The binder, a nanobody, covered a patch of β-strands and adjoining loops on the HPr-like protein Crh from Priestia. All structures and binding outcomes described here were computed, not measured.

Target sequence: MLIKRIMVQLPGGLQARHTALFVHKAFSFKSNILLAKDGKSANAKYIMKVMELAVKEGDEITLLTGGIDEHAAVRTLEEFLLTKHR

Starting nanobody: EVQLLESGGGEVQPGGSLRLSCAASGFTLSTSITSWYRQAPGKQREWVSYIVQDGTTMYAESVKGRFTISRDNAKNTLYLQMSSLRAEDTAVYYCAKYVLTPSLTLVTESDAVWGQGTLVTVKP

A model of the two together, with the target as the first chain:
Amino acid sequence: MLIKRIMVQLPGGLQARHTALFVHKAFSFKSNILLAKDGKSANAKYIMKVMELAVKEGDEITLLTGGIDEHAAVRTLEEFLLTKHR
Amino acid sequence: EVQLLESGGGEVQPGGSLRLSCAASGFTLSTSITSWYRQAPGKQREWVSYIVQDGTTMYAESVKGRFTISRDNAKNTLYLQMSSLRAEDTAVYYCAKYVLTPSLTLVTESDAVWGQGTLVTVKP
Repeated sequence: MLIKRIMVQLPGGLQARHTALFVHKAFSFKSNILLAKDGKSANAKYIMKVMELAVKEGDEITLLTGGIDEHAAVRTLEEFLLTKHR
Repeated sequence: EVQLLESGGGEVQPGGSLRLSCAASGFTLSTSITSWYRQAPGKQREWVSYIVQDGTTMYAESVKGRFTISRDNAKNTLYLQMSSLRAEDTAVYYCAKYVLTPSLTLVTESDAVWGQGTLVTVKP
């Protein structure tokens, strides 16, 4: 299991379209993936729960990954959240 | 001082149930990320389940639907309810608390505080 703290650099954060892209990427992994902010968490594979976190640019969030592809999952999702374009 | 003490292991028949306990001291369970791991003879330690601060739980696919992680905040005790036990569930079970510091952006099982373990044996 991995725990990674990330400062979100994605412009607009996880707005509706970015949330859909994030959740789509999360679905490509076999690992369980949890996204946490301010003591609340959401399964990263469920778009409505991720939207409820209202992740914004500049927020600190935590990714928790557990499974056979946990390292690839954390890398891919972190890269998405650290993207300064789009 | 952070300490974790597992108990409740033992022998059980296939299809049986056990509840493991992890008594925690030196920290508060409800403000921490805690988990269960297991290590079968000759195998690497593998993640079983975790519970996070808001009570959200996650499970390894091999135990999903059979195991339930929970906590009693008043007793500062973590639990693993195991049911429909199989021979492949035979292992030493450990509880773990992750050390989260502002300077650590990536935390792995090498950054955890571990209990001593409790042995679960599912008879053939």

Numbering is sequential along each chain, not an antibody scheme. Initially, the binder's CDR3 ran alongside target residues L2 to R5, pairing backbone to backbone with I3 and R5. CDR2 lay over target N32 and L34 and hydrogen-bonded to S41. Binder I33, W47, Y50 and Y98 together covered the target's hydrophobic M1, I3 and L64. Each variant was made from, and compared with, the best design so far, called the template.

## Variant 1: V99T/D111N

The modeled complex suggested that V99T/D111N left binding about the same. Neither CDR3 position held a steady target contact before or after, and the starting design remained the template.

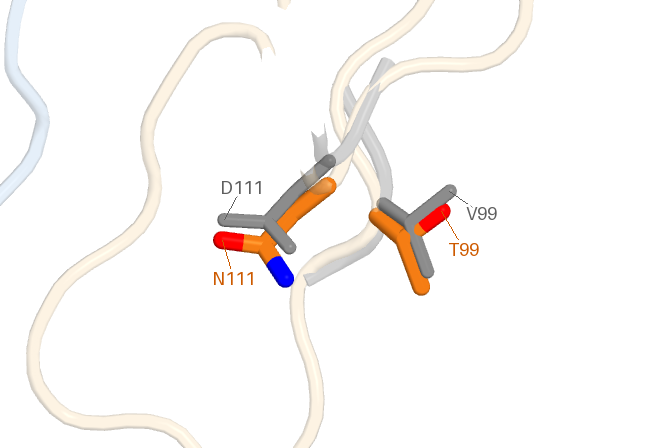
V99T/D111N, with old side chains gray and new ones orange; target residues, blue elsewhere, are too distant to appear. Dashes in these pictures mark polar contacts in a single prediction; the text goes by what most predictions agree on, which may be fewer bonds.

## Variant 2: Y98M/E109P

For Y98M/E109P, the prediction was better binding. In CDR3, M98 covered target M1 and I3 as tyrosine had, P109 grazed M1 and L2, and binder V107 gained packing against I3. Flexible methionine may have fitted this patch better, or proline may have steadied the loop. The pair became the template.

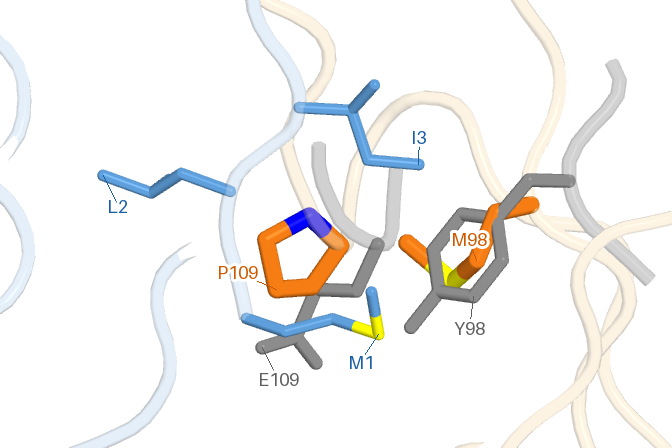
Y98M/E109P beside target M1, L2 and I3.

## Variant 3: Y50I/M58Y

Y50I/M58Y brought a large decrease in predicted binding. In the template's CDR2, Y50 rested on target M1, L34 and L64, and M58 on target N32, I33 and N43. The variant could not be placed reliably, so no new contacts explained the loss. It was discarded.

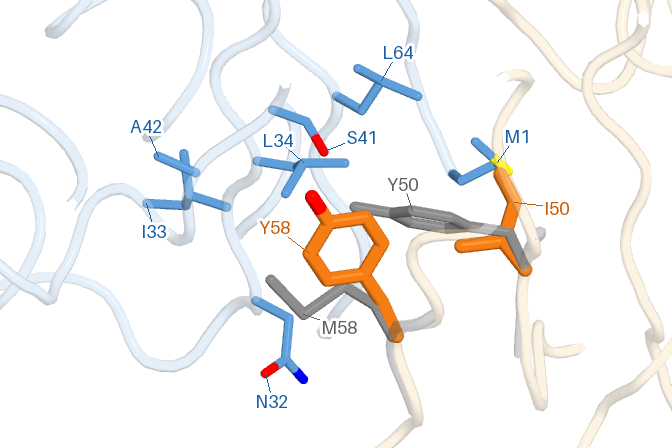
Y50I/M58Y laid onto the template's pose, near target M1, N32, L34 and L64.

## Variant 4: M58V/L104W/T108M

The computed outlook for M58V/L104W/T108M was negative. The shorter V58 kept target N32 but lost target I33 and N43. In CDR3, W104 spread over target R5, I6 and M7, where leucine had only brushed R5, and M108 stayed on L2. Lost reach at binder position 58 may have outweighed the added surface, though no mutation was isolated. The template stood.

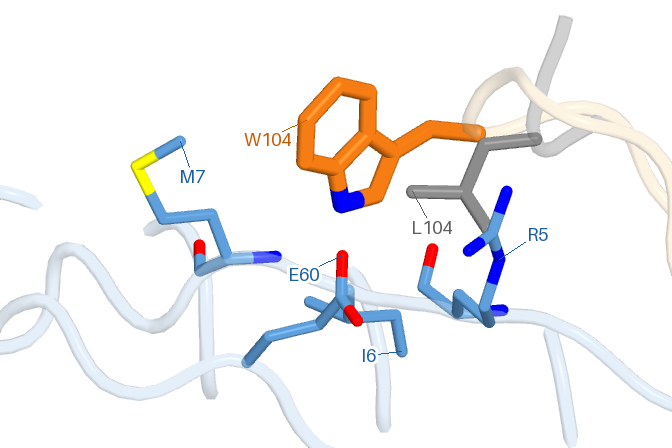
L104W beside target R5, I6 and M7.

## Variant 5: I33E/M98Y

Modeling suggested that I33E/M98Y loosened binding. In CDR1, glutamate scarcely reached target I3 and L64, which isoleucine had covered. The restored Y98 still met target M1 and I3, but binder V107 lost its packing on I3. A carboxylate on a hydrophobic patch, the reversion, or both could have been responsible, and neither was kept.

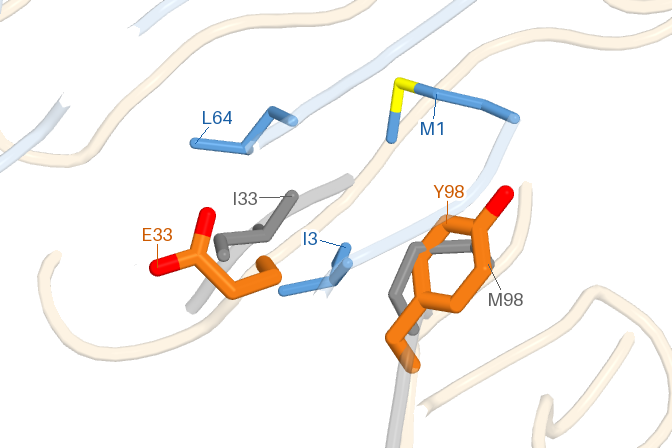
I33E/M98Y beside target M1, I3 and L64.

## Variant 6: L104I/L106R

For L104I/L106R, the prediction was far worse binding. Binder L104 had skimmed target R5 and L106 had lain against K4, but the variant had no dependable placement. Arginine beside these basic residues might have been repelled, although that remained conjecture. The template was unchanged.

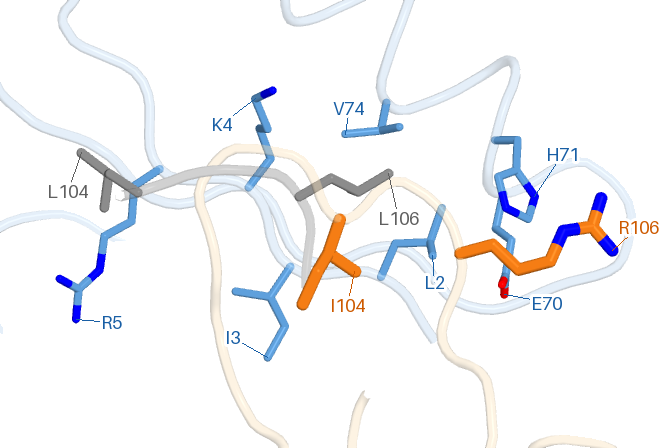
L104I/L106R laid onto the template's pose, near target L2, K4 and R5.

## Variant 7: I33R/S35P/L106V

I33R/S35P/L106V produced no clear change in predicted binding. In CDR1, R33 kept target I3 but lost L64, while P35 settled against M1. In CDR3, V106 still met target K4. Binder M58 gained target L64, whereas Y50 and V52 left target L34 and V107 stopped packing on I3. Gains and losses may have canceled, and the template stayed.

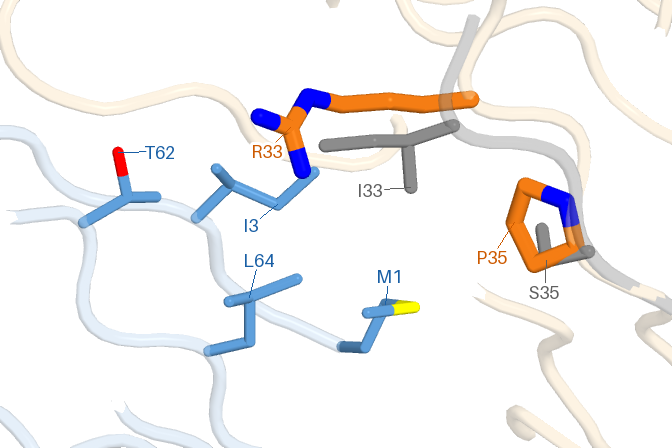
I33R/S35P beside target M1, I3 and L64.

## Variant 8: Y50I/T101S/L104V

The computed outlook for Y50I/T101S/L104V was positive. Binder I50 kept only target M1, giving up L34 and L64, while S101 and V104 each gained a backbone hydrogen bond with target R5. Binder M58 reached target M1 and binder K64 bonded to target N32. Meanwhile, binder Y37 lost its bond to the M1 backbone, M98 left M1, and V107 lost its I3 packing.

Better anchoring of CDR3 was one possible explanation, and all three mutations entered the template. Since Y50I was accommodated here, variant 3's loss probably involved M58Y, alone or in combination.

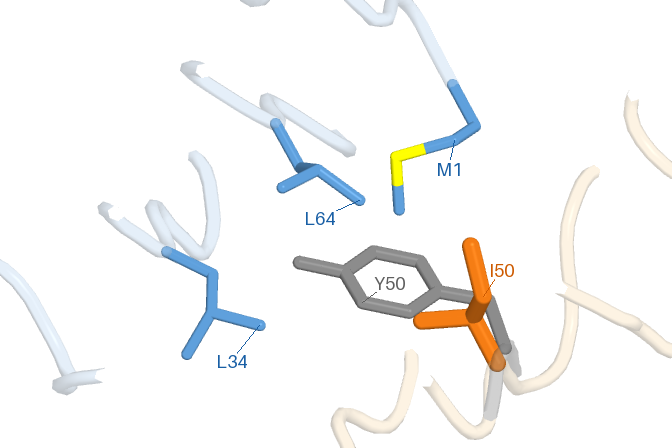
Y50I beside target M1, L34 and L64.

## Variant 9: Q53P/D111N

The modeled complex suggested that Q53P/D111N hardly altered binding. Neither position, in CDR2 and CDR3 respectively, engaged the target steadily in either form. Binder M58 gained target L64 and W47 lost target N32. Neither mutation was retained.

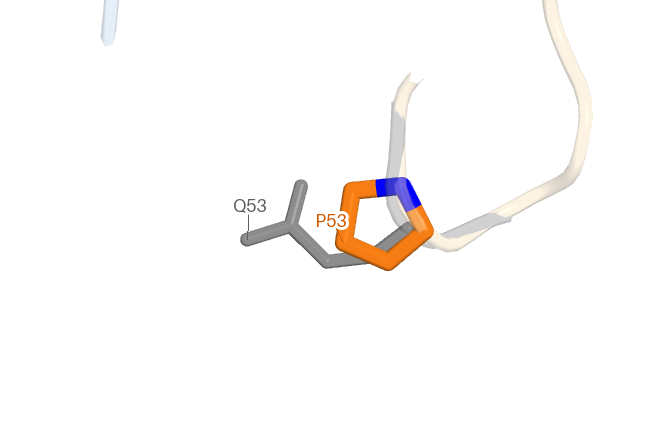
Q53P, with no target residue near enough to draw.

## Variant 10: Q53P/V99T

For Q53P/V99T, the prediction was no real difference. Again, both positions lacked lasting target contacts. Binder Y37 regained its bond to the target M1 backbone while M58 left that residue, and the template stood.

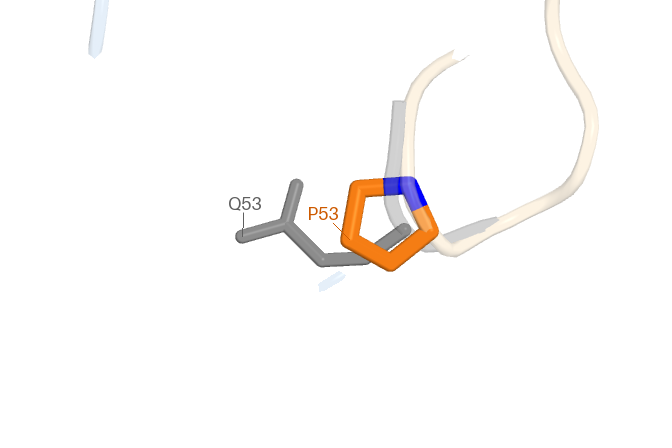
Q53P, with the target too distant to show.

## Variant 11: V52I/S101G

V52I/S101G decreased predicted binding. Binder I52 still lay on target L34 and G101 kept the backbone bond with R5, although binder W47 lost target N32. Variant 9 had tolerated that loss, so the contacts explained little. Extra bulk in CDR2 or a more flexible CDR3 might have mattered. Both mutations were dropped.

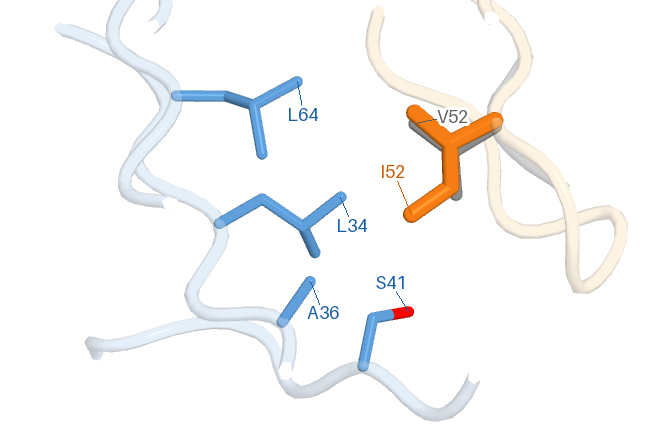
V52I beside target L34, A36, S41 and L64.

## Variant 12: I33L/I50T

The computed outlook for I33L/I50T was neutral. Binder L33 preserved the hydrophobic contact with target I3 and L64, and T50 stayed on M1. Binder Y37, M58 and V107 added contacts with target M1, L64 and I3 respectively, without evident benefit. The template remained.

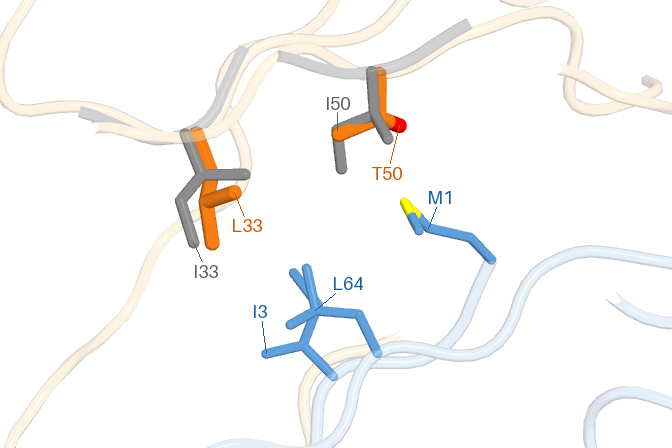
I33L/I50T beside target M1, I3 and L64.

## Variant 13: I50S/Y59Q

Modeling suggested that I50S/Y59Q tightened binding. In CDR2, S50 still touched target M1, and Q59 kept the backbone hydrogen bond with N32. Around them, binder M58 shifted from target M1 to L64 and T65, Y37 bonded to the M1 backbone, and binder K64 lost its bond to N32. A small residue at 50 may have let M58 settle onto the sheet, though Y59Q could also have contributed. Both were carried forward.

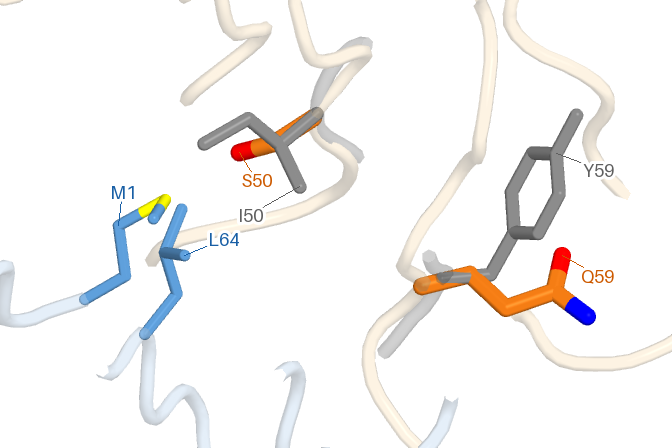
I50S/Y59Q with target M1 and L64.

## Variant 14: L100M/L106I

For L100M/L106I, predicted binding was much the same. In CDR3, M100 kept target I3 and added R5, while I106 stayed against K4. Binder D54 lost its packing on target K40. These hydrophobic exchanges appeared tolerable but were not adopted.

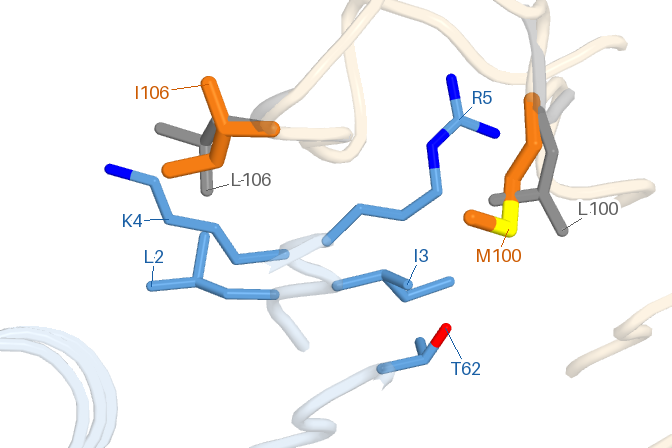
L100M/L106I beside target I3, K4 and R5.

## Variant 15: V104E/T108P

V104E/T108P lowered predicted binding. Binder E104 lay against target K4 but close to the like charge of E78, and both it and binder S101 lost their backbone bonds with R5. P108 gave up target L2 and only grazed M1. Framework Y37 and W47 also lost contacts with target M1 and N32, respectively. Repulsion, or proline distorting the paired strand, could have unsettled CDR3. The template was kept.

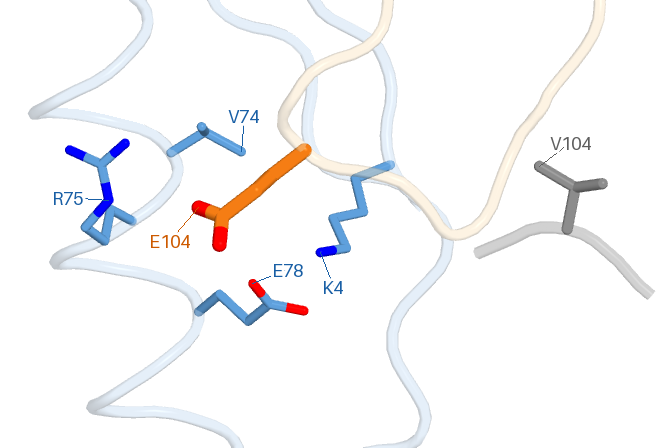
V104E near target K4, R75 and E78, with the template laid onto the new pose.

## Variant 16: S101R/S103R

The computed outlook for S101R/S103R was neutral. In CDR3, R101 retained the backbone bond with target R5, and position 103 still only skimmed it. Backbone bonding may explain why such different side chains were accepted at 101. The template stayed.

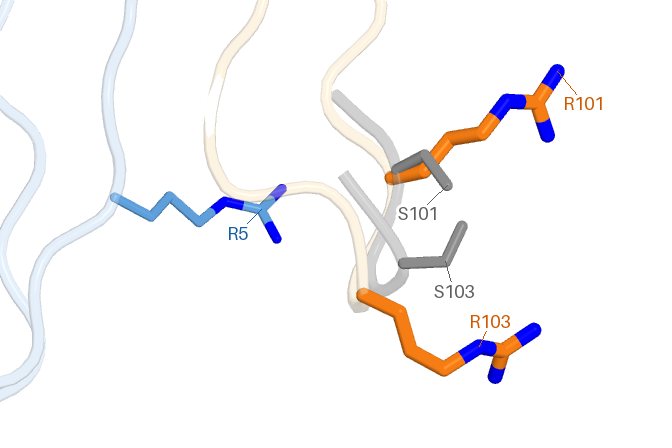
S101R/S103R beside target R5.

## Variant 17: D54H/V104Q/L106Y

The modeled complex suggested that D54H/V104Q/L106Y left binding roughly unchanged. Binder H54 kept target K40 and one bond to S41, adding G39 but losing the bond to the S41 backbone. Q104 lost the bond with target R5, while Y106 covered L2 as well as K4. Binder M58 and L100 left target T65 and I3, respectively. New packing perhaps offset the losses, and nothing was carried forward.

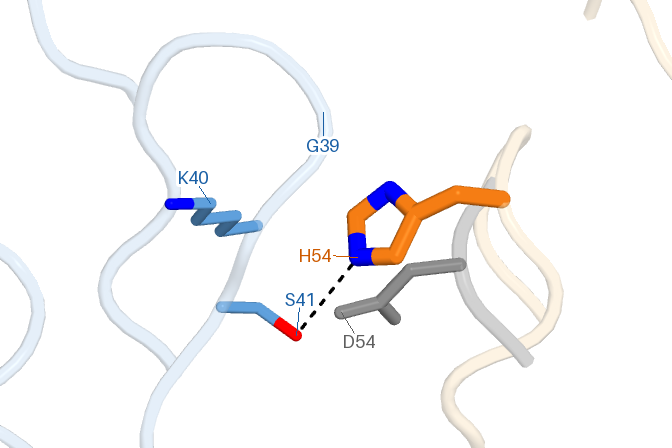
D54H beside target G39, K40 and S41.

## Variant 18: S35W/L106Y

For S35W/L106Y, the prediction was far worse binding. In CDR1, W35 pressed on target M1, which serine had scarcely reached, and Y106 again covered L2 and K4. Binder M58 traded target T65 for M1, and both L100 and V107 lost packing on target I3. Because variant 17 had tolerated L106Y, crowding by tryptophan seemed the likelier cause. The pair was discarded.

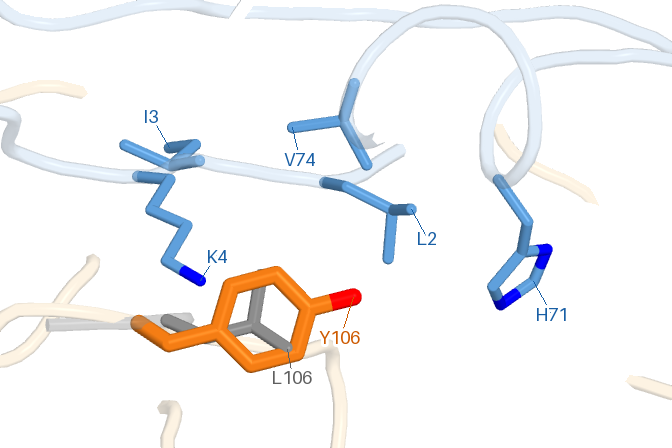
L106Y beside target L2, K4, H71 and V74.

## Variant 19: Q59I/P109A

Q59I/P109A made little difference to predicted binding. Binder I59 kept the backbone bond with target N32, and A109 brushed M1 as proline had. The template stood.

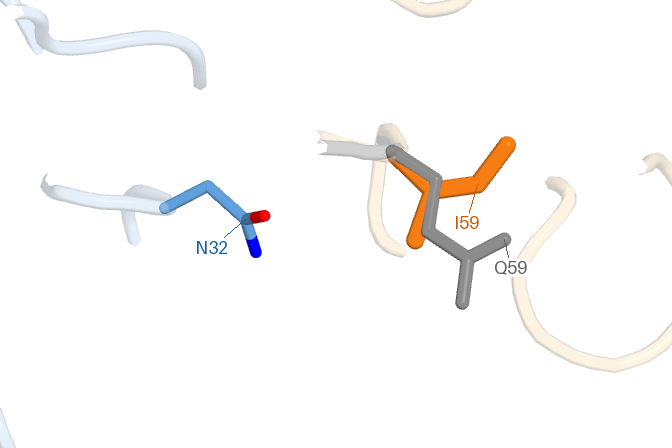
Q59I beside target N32.

## What the predictions favored

The best design was variant 13, carrying Y50S/Y59Q/Y98M/T101S/L104V/E109P. It was predicted to bind far better than the starting nanobody, with a confidently modeled interface.

Final sequence: EVQLLESGGGEVQPGGSLRLSCAASGFTLSTSITSWYRQAPGKQREWVSSIVQDGTTMQAESVKGRFTISRDNAKNTLYLQMSSLRAEDTAVYYCAKMVLSPSVTLVTPSDAVWGQGTLVTVKP

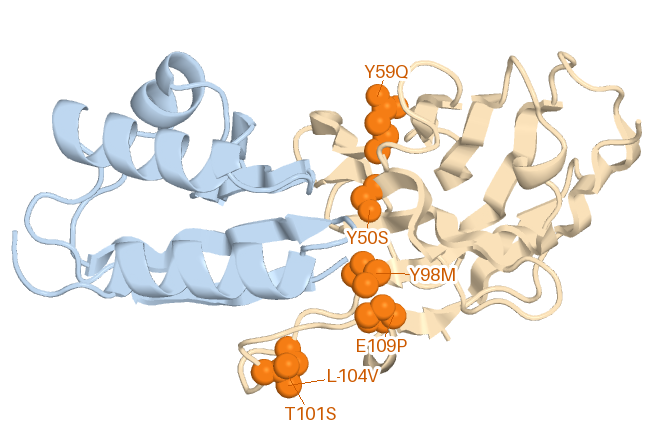
The final complex, with the target pale blue, the binder pale orange and side chains changed from the start as orange spheres.

The predictions favored a CDR3 paired with the target's first strand, with binder T105 and V107 bonding backbone to backbone and positions 101, 102 and 104 holding target R5. Moderate hydrophobic side chains at binder 33, 98, 100 and 107 covered target I3, while L106 and T108 lay on target K4 and L2.

Across the sheet, the favored arrangement placed binder Y37, W47 and a small residue at 50 around target M1. A long, flexible methionine at binder 58 spanned target N32, L34, L64 and T65, V52 rested on target L34, and polar D54 and T56 bonded to target S41. Binder positions 53, 59, 99, 103 and 111 appeared permissive.

The predictions disfavored variants with glutamate at binder 33 or 104, tryptophan at 35, arginine at 106, proline at 108, a replacement for M58, or V52I/S101G. Because mutations always came in groups, each warning about a single residue remained an inference.